A binder for this site on tubulin-specific chaperone A had to fit a long helical surface crowded with charge. Lysines, arginines and acidic residues lay among scattered nonpolar side chains. Covering a charged group costs it some of its water, so the chemical problem was to bury nonpolar surface while leaving each charge either a partner or access to solvent.

Target sequence: MADPRIKQIKIKTGVVKRLTKEKESYEKEAVQLEEKLEKMKADGKDEHDIRKQGEVLQESRSMVPDTVRRLKKAYAELEELLEKESDLSEVEEFTQAKEALKLAEPIVA

Starting design, a helical minibinder of 71 residues: GYEEQMRILRRQILDTYAEINRLTGVLSSPEPLRMSDEEYDAYADAIDALYGIHRGLRRAFHRVRDARAAQ

Computed backbone of the complex, before any changes:
């Protein structure tokens, strides 16, 4: 019979990993859009076009806080679970959860 | 035209994000432990696929907006 505690760790680890990856995706998009905006300014592009590009950048940036909020919650839940189930520290799922928390830590701190 | 394409893509982006959040909510609740391993795998696979689609839709939106800005 599969241990339900191990399954819970696996599930919550998946949530943390997916949100970490998605936050990085939104940030990468925002960086690329900002670089394009700065190039448009340096090239002397039309003010209307610069403003429209700024709107695109702001839309992309708005996704990051929401993703971070969701990641903080998922992180705290997984951290609490690992603390509660410390007897499972030798199980592979526990190790993977610790790795996921380590990767997410700079985002949630 | 570009405006119609962007409107359609934005709707699809929002819909895929909402579905990702719904499915993630199912997995984050206390009740997924009653789920079979097969059911869990299906949810995880669906979420991963939706994230891929979501990223693709955002790239498409960006390309259409850039094309409009260049005309």
């Amino acid at each position: 019979m599969a241990d339900p505690r191990i399954k819970q760790i696996k599930i919550k680890t998946g949530v943390v990993k997916r949100l970490t990856k998605e936050k990085e995706s939104y940030e990468k998009e925002a960086v690329q859009l900002e670089e394009k905006l700065e190039k448009m300014k340096a090239d002397g592009k039309d003010e209307h076009d610069i403003r429209k590009q700024g709107e695109v950048l702001q839309e992309s940036r708005s996704m990051v806080p929401d993703t971070v909020r969701r990641l903080k919650k998922a992180y705290a839940e997984l951290e609490e679970l690992l603390e509660k189930e410390s007897d499972l520290s030798e199980v592979e799922e526990f190790t993977q959860a610790k790795e996921a928390l380590k990767l997410a830590e700079p985002i949630v701190a | 035209g570009y405006e119609e394409q962007m409107r359609i893509l934005r709707r699809q982006i929002l819909d895929t994000y909402a579905e990702i959040n719904r499915l993630t909510g199912v997995l984050s609740s206390p009740e997924p432990l009653r789920m079979s391993d097969e059911e869990y795998d299906a949810y995880a696979d669906a979420i991963d696929a939706l994230y891929g689609i979501h990223r693709g839709l955002r790239r498409a939106f960006h390309r259409v907006r850039d094309a409009r800005a260049a005309q």

Nothing here rests on binding measurements; every structure and outcome was predicted. Each variant was built from the best design so far and compared with it. All mutations were in the binder, and the target's residues are identified as such.

## N21D

In helix 1, binder N21 lay against target R70 and formed a hydrogen bond with it. The N21D variant's engagement with the target likely faded, and the starting design was kept.

No reliable pose emerged to explain the result. An aspartate beside an arginine looks attractive, but a carboxylate is harder to strip of water than a neutral amide, and that cost may have outweighed the attraction.

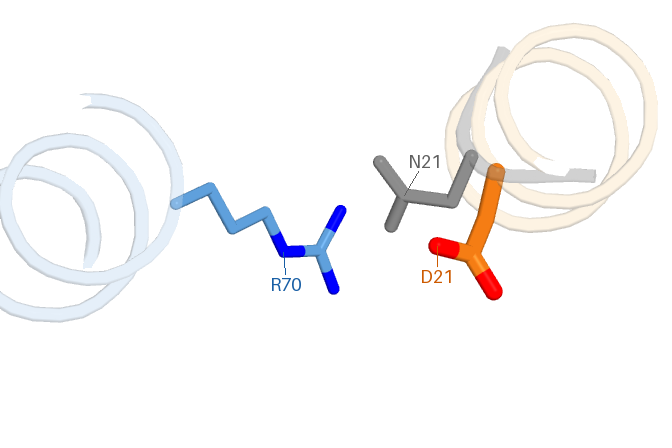
N21D near target R70, with the variant laid onto the earlier design's pose, the old side chain in gray, the new one in orange and the target residue in blue. In every panel, a dashed line is a polar contact in that particular model; the text goes by what most predictions agree on, which may be fewer bonds.

## Y51E

The ring of binder Y51, in helix 3, rested against target R18 and E22. Relative to the starting design, Y51E was predicted to weaken the association.

The variant could not be placed with confidence. Glutamate probably gave up the ring's broad packing surface while bringing a negative charge close to target E22.

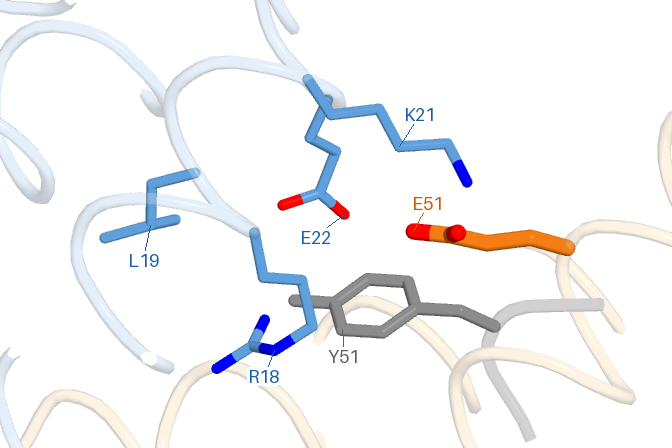
Y51E beside target R18, L19, K21 and E22.

## Y17N with Y40Q

This variant exchanged two tyrosines for amides. In helix 1, Y17 had contacted target M63 and R70 and hydrogen-bonded to target D66; in helix 3, Y40 had leaned on target K10 and I11. Predicted affinity after Y17N and Y40Q was reduced.

There was no dependable model of the complex. Lost nonpolar contact was a plausible cause, but the effects of the two mutations could not be separated.

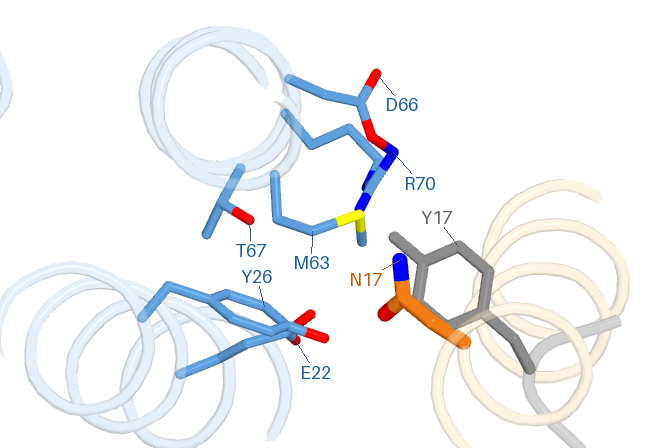
Y17N among target residues including M63, D66 and R70.

## A44D

Binder A44, in helix 3, only grazed target R18. The short version for A44D was likely worse binding.

The pose was uncertain, so no new salt bridge could be established. Alanine favors a helix much more than aspartate does, and a charge may also have been awkward to accommodate here.

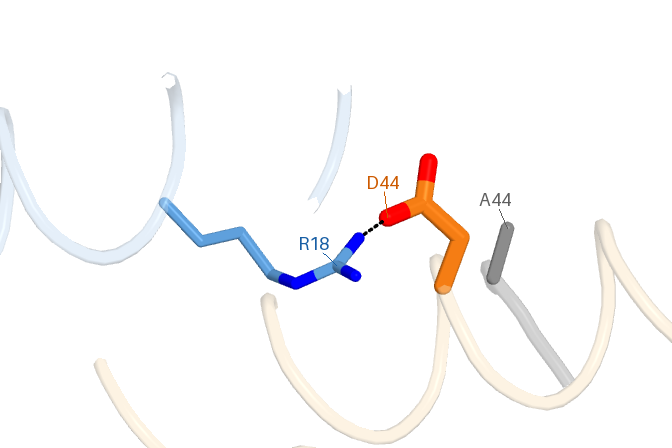
A44D next to target R18.

## D37Q

Near the beginning of helix 3, binder D37 formed a salt bridge with target K7. With D37Q, engagement with the target likely diminished, leaving the starting design as the best so far.

No trustworthy pose was available. The simplest inference was that a neutral amide could not replace the attraction between opposite charges.

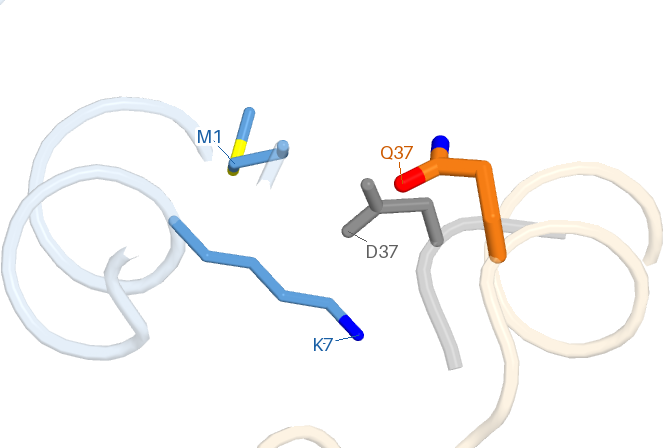
D37Q with target M1 and K7.

## R55W

Binder R55, midway along helix 3, made a salt bridge with target E22 but also sat near the like charge of target K21. Relative to the starting design, R55W greatly strengthened the predicted association, and it was carried forward.

The tryptophan lay across target S25, Y26 and E29. Elsewhere, binder H62 gained a hydrogen bond to target E29, and binder N21 stopped packing against target R70. A broad ring contact, together with relief from charge repulsion, apparently more than repaid the lost salt bridge.

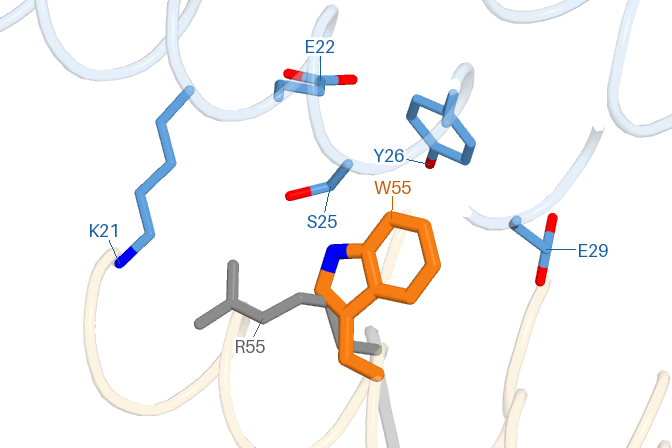
R55W facing target K21, E22, S25, Y26 and E29.

## H54N

Next to the new tryptophan, binder H54 formed a hydrogen bond with target Y26. Computed affinity after H54N was sharply reduced.

The binder adopted a different pose, in which N54 only brushed target E22. Asparagine can form hydrogen bonds too, but it may have lacked the reach or geometry to keep this one.

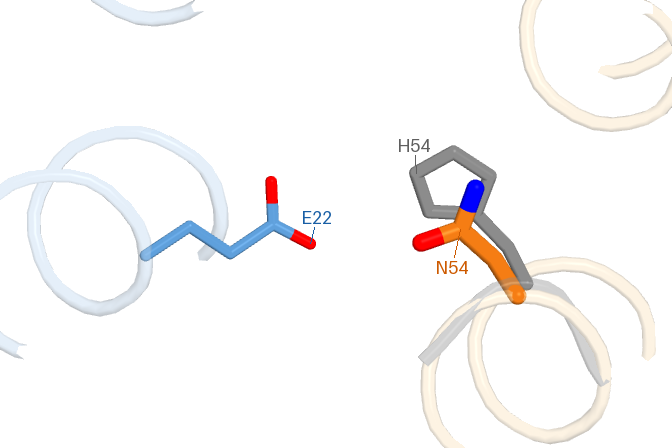
H54N near target E22, with the old binder laid onto the new pose.

## H54I

Here the same histidine, the partner of target Y26, became a nonpolar isoleucine. In short, H54I likely meant much worse binding, so histidine stayed.

The modelled placement was unreliable. Taken with H54N, the result suggested that neither a small polar group nor nonpolar bulk was enough, and that the position suited a ring able to form a hydrogen bond.

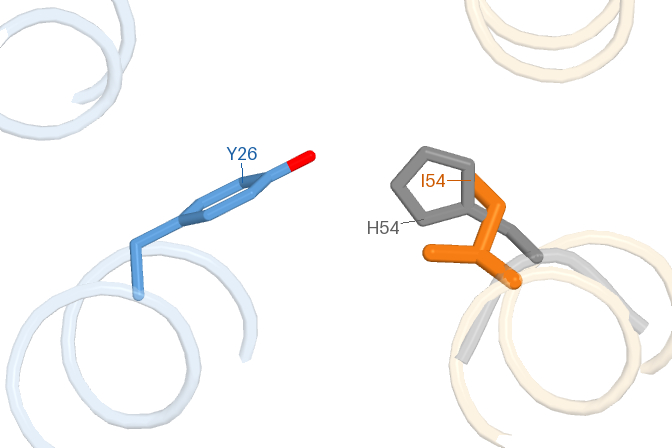
H54I beside target Y26, with the variant laid onto the earlier design's pose.

## N21T with W55I

In the best design so far, binder N21 hydrogen-bonded to target R70, while W55 covered target S25, Y26 and E29. With N21T and W55I together, engagement with the target likely fell steeply.

T21 scarcely reached target R70, and I55 made only glancing contact with target S25. Binder Y51 lost its packing against target R18, although binder Y17 and L33 gained contact with target R70 and P4, respectively. Losing the large ring probably mattered, but the threonine could have contributed as well.

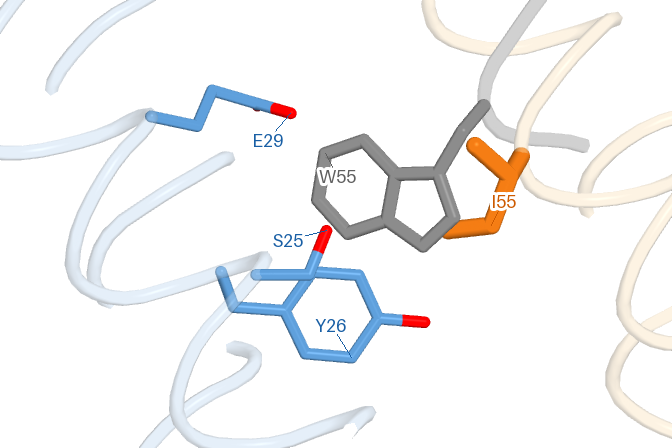
W55I opposite target S25, Y26 and E29.

## A44E

Binder A44, still at the fringe of target R18, was replaced this time by the longer acidic side chain. Relative to the best design so far, A44E weakened the modelled association.

E44 did form a salt bridge with target R18, and binder P32 gained a backbone hydrogen bond to target K7. However, the bridge from binder D37 to target K7 disappeared, as did the packing of Y40 against target K10 and F61 against target V56. Both acids had now fared worse than alanine, suggesting that a charge here cost more than it returned.

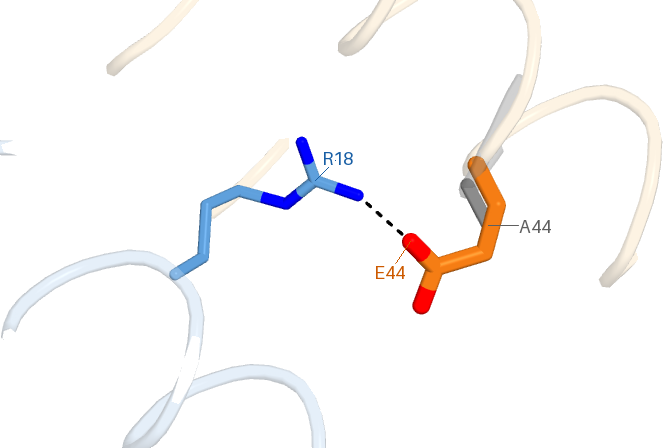
A44E alongside target R18.

## D37M with H62N

These mutations lay far apart on helix 3. Binder D37 had paired with target K7, while H62 had touched target E29 and L33 and hydrogen-bonded to the glutamate. Expected affinity after D37M and H62N was reduced.

M37 settled against target K7 and K10, whereas N62 merely skimmed target E29, L33 and V56. Loss of the salt bridge would fit the D37Q result, though the looser contact at position 62 was also a candidate.

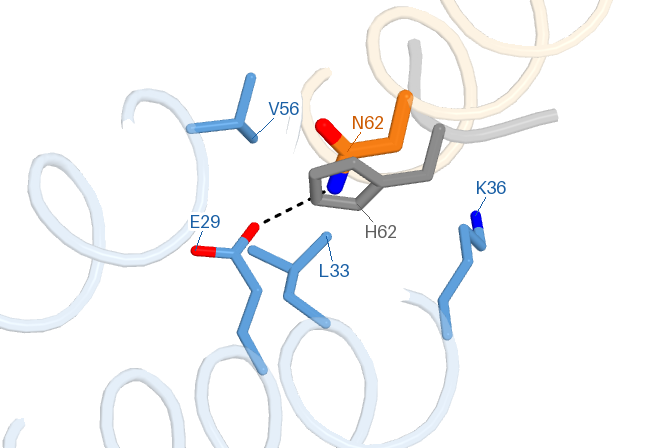
H62N among target E29, L33, K36 and V56.

## W55N

This mutation put a small amide in place of the binder tryptophan that spanned target S25, Y26 and E29. The short version for W55N was likely far worse binding, and tryptophan was retained.

No convincing pose was found. Still, this single change supported the inference that position 55 benefited from a large, flat surface, beyond simply being rid of arginine's charge.

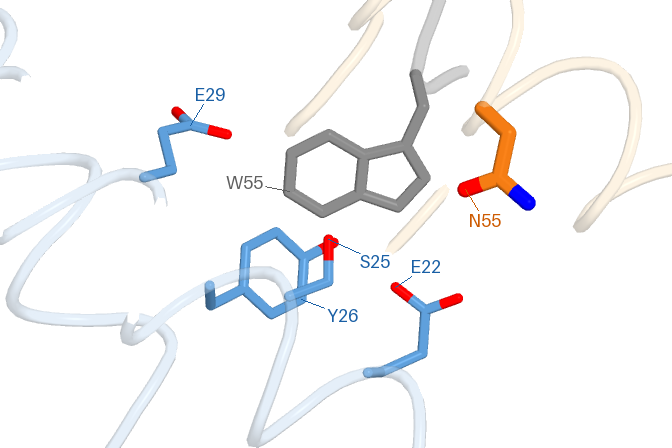
W55N facing target E22, S25, Y26 and E29.

## Y40V

Early in helix 3, binder Y40 rested on target K10 and I11. The Y40V variant's engagement with the target likely intensified greatly, and the mutation joined R55W in the best design so far.

Valine kept the contact with target I11. Backbone hydrogen bonds also appeared from binder S28 to target K12 and from binder P32 to target K7. A compact nonpolar side chain may have let the neighboring backbone settle closer to the target.

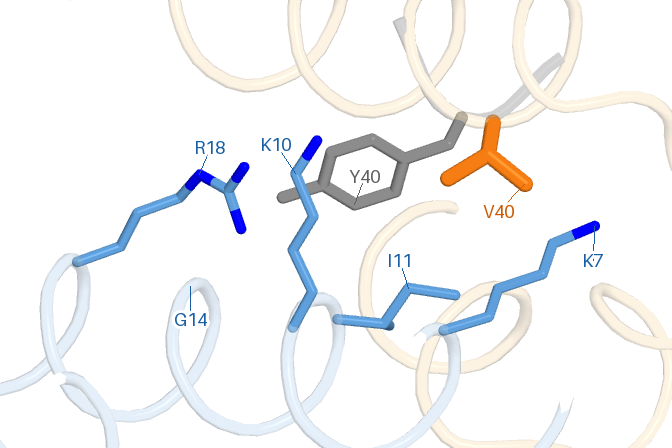
Y40V near target K7, K10, I11, G14 and R18.

## H54Y with R65L

Binder H54 had hydrogen-bonded to target Y26. Farther along helix 3, R65 had lain against target K52 and V56 and hydrogen-bonded to that lysine's backbone. Relative to the best design so far, H54Y with R65L strengthened the predicted association, and both were carried forward.

Y54 kept the hydrogen bond to target Y26 and added packing against it, while L65 retained contact with target V56. Binder Y17 traded target M63 and D66 for target E22, T24 lost contact with target V15, and R10 came near the like charge of target K52. Tyrosine fitted the idea of a hydrogen-bonding ring at position 54, and leucine removed a positive charge beside a lysine, but neither could be credited alone.

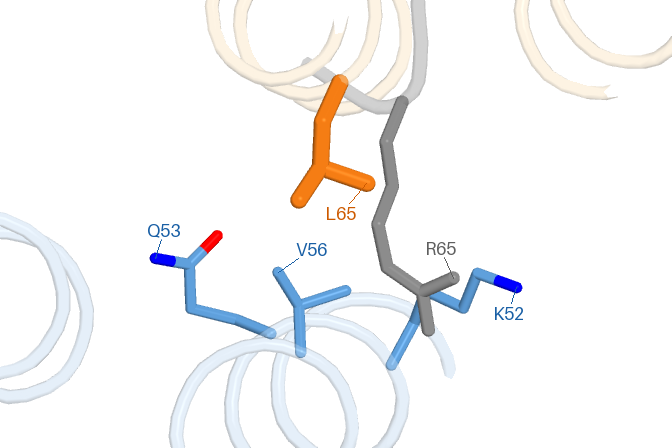
R65L beside target K52, Q53 and V56.

## V40W

Binder V40 now nestled against target K7 and I11. Predicted affinity after V40W was reduced, so valine stayed.

Tryptophan touched target K7, K10 and I11. Binder E3 and L27 gained contacts too, but the backbone hydrogen bonds from binder P32 and M35 to target K7 were lost, along with the packing of P32 against target I11. As with tyrosine, bulk here seemed to hinder the fit of the nearby backbone.

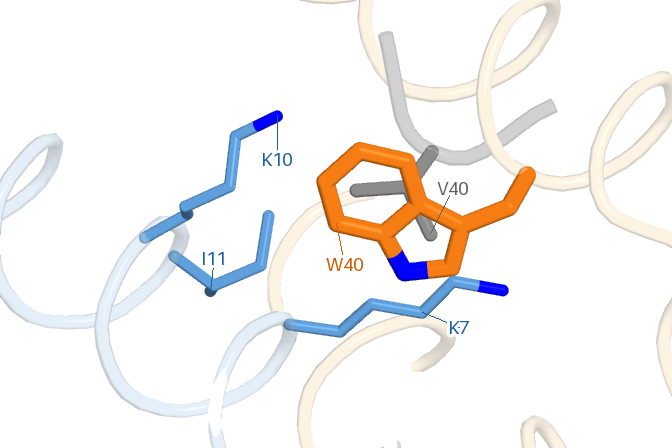
V40W with target K7, K10 and I11.

## R58Y

In helix 3, binder R58 lay along target Y26 and formed a salt bridge with target E29. In brief, R58Y likely meant worse binding, and it was not kept.

Y58 touched target E29 and hydrogen-bonded to it, but no longer packed against target Y26. Binder W55 lost contact with target E29, and several helix 1 contacts rearranged. Arginine probably suited this spot because it supplied both packing and a complementary charge.

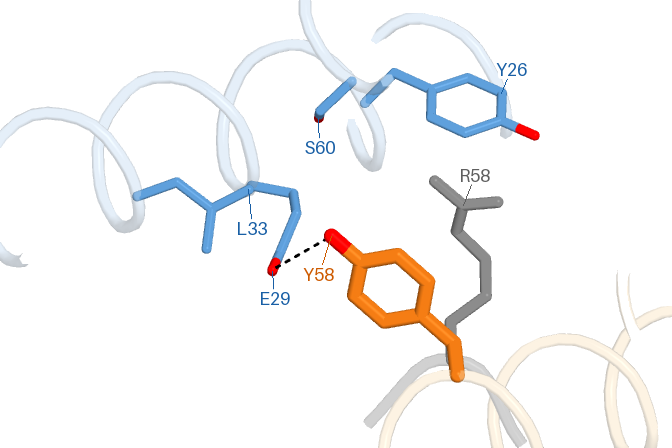
R58Y among target Y26, E29, L33 and S60.

## R10Y

In helix 1, binder R10 paired with target E59 while sitting near the positive charge of target K52. The R10Y variant's engagement with the target likely remained about steady, and arginine was kept.

Y10 hardly reached target E59. Binder Y17 regained contact with target M63, while W55 lost its packing against target E29. Removing an attraction and a repulsion together may have roughly balanced out.

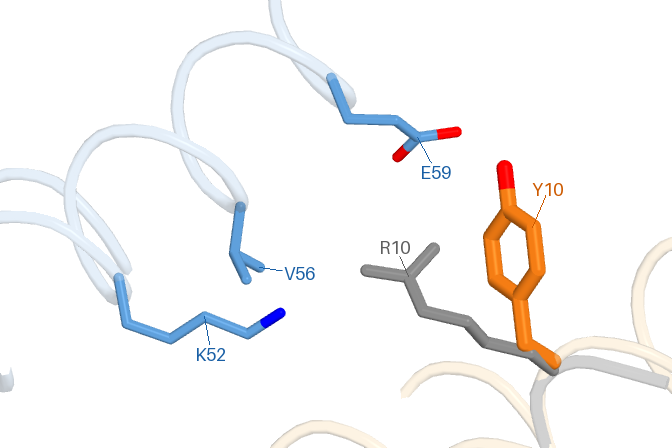
R10Y near target K52, V56 and E59.

## The resulting design

The best design overall carried Y40V, H54Y, R55W and R65L. It was predicted to bind far better than the starting design, and its interface was modelled with confidence.

Final sequence: GYEEQMRILRRQILDTYAEINRLTGVLSSPEPLRMSDEEVDAYADAIDALYGIYWGLRRAFHRVLDARAAQ

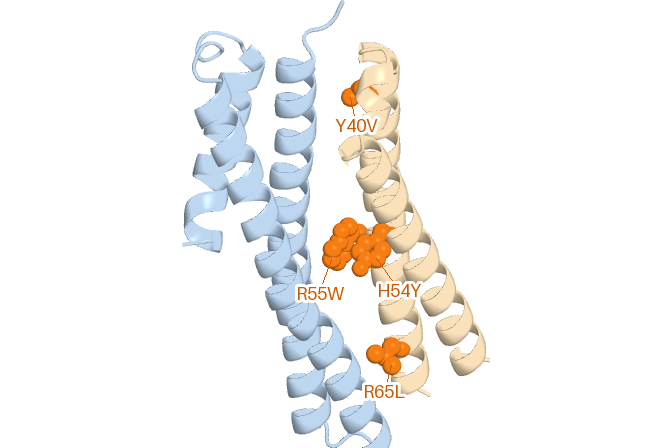
The whole final complex, with the target in pale blue, the binder in pale orange and the side chains that differ from the start as orange spheres.

## What this target wanted from a binder

The predictions favored an aromatic center on helix 3. Binder Y51 lay against target R18 and E22, a hydrogen-bonding ring at position 54 met target Y26, and tryptophan at 55 covered target S25, Y26 and E29. Toward one end, a compact valine at 40 contacted target I11 and apparently left room for backbone hydrogen bonds to target K7. Toward the other, binder F61 and L65 met target V56 and H62 met target L33, although none of these was tested alone.

Charge was favored at particular positions. Arginine at 58, paired with target E29, was preferred to tyrosine, and aspartate at 37 was preferred to glutamine in the starting design. The final model also held untested salt bridges from binder D41, D48, D66 and R68 to target K10, R18, K36 and D49, respectively. On helix 1, Y17 hydrogen-bonded to target E22 and R70, while position 10 tolerated either arginine or tyrosine.

The predictions argued against acids at binder positions 21, 44 and 51, bulky rings at 40, and side chains without a ring at 54 or 55. An opposite charge nearby on the target was not reason enough to add a charge to the binder; the favored side chains fitted the local surface and suited the contacts around them.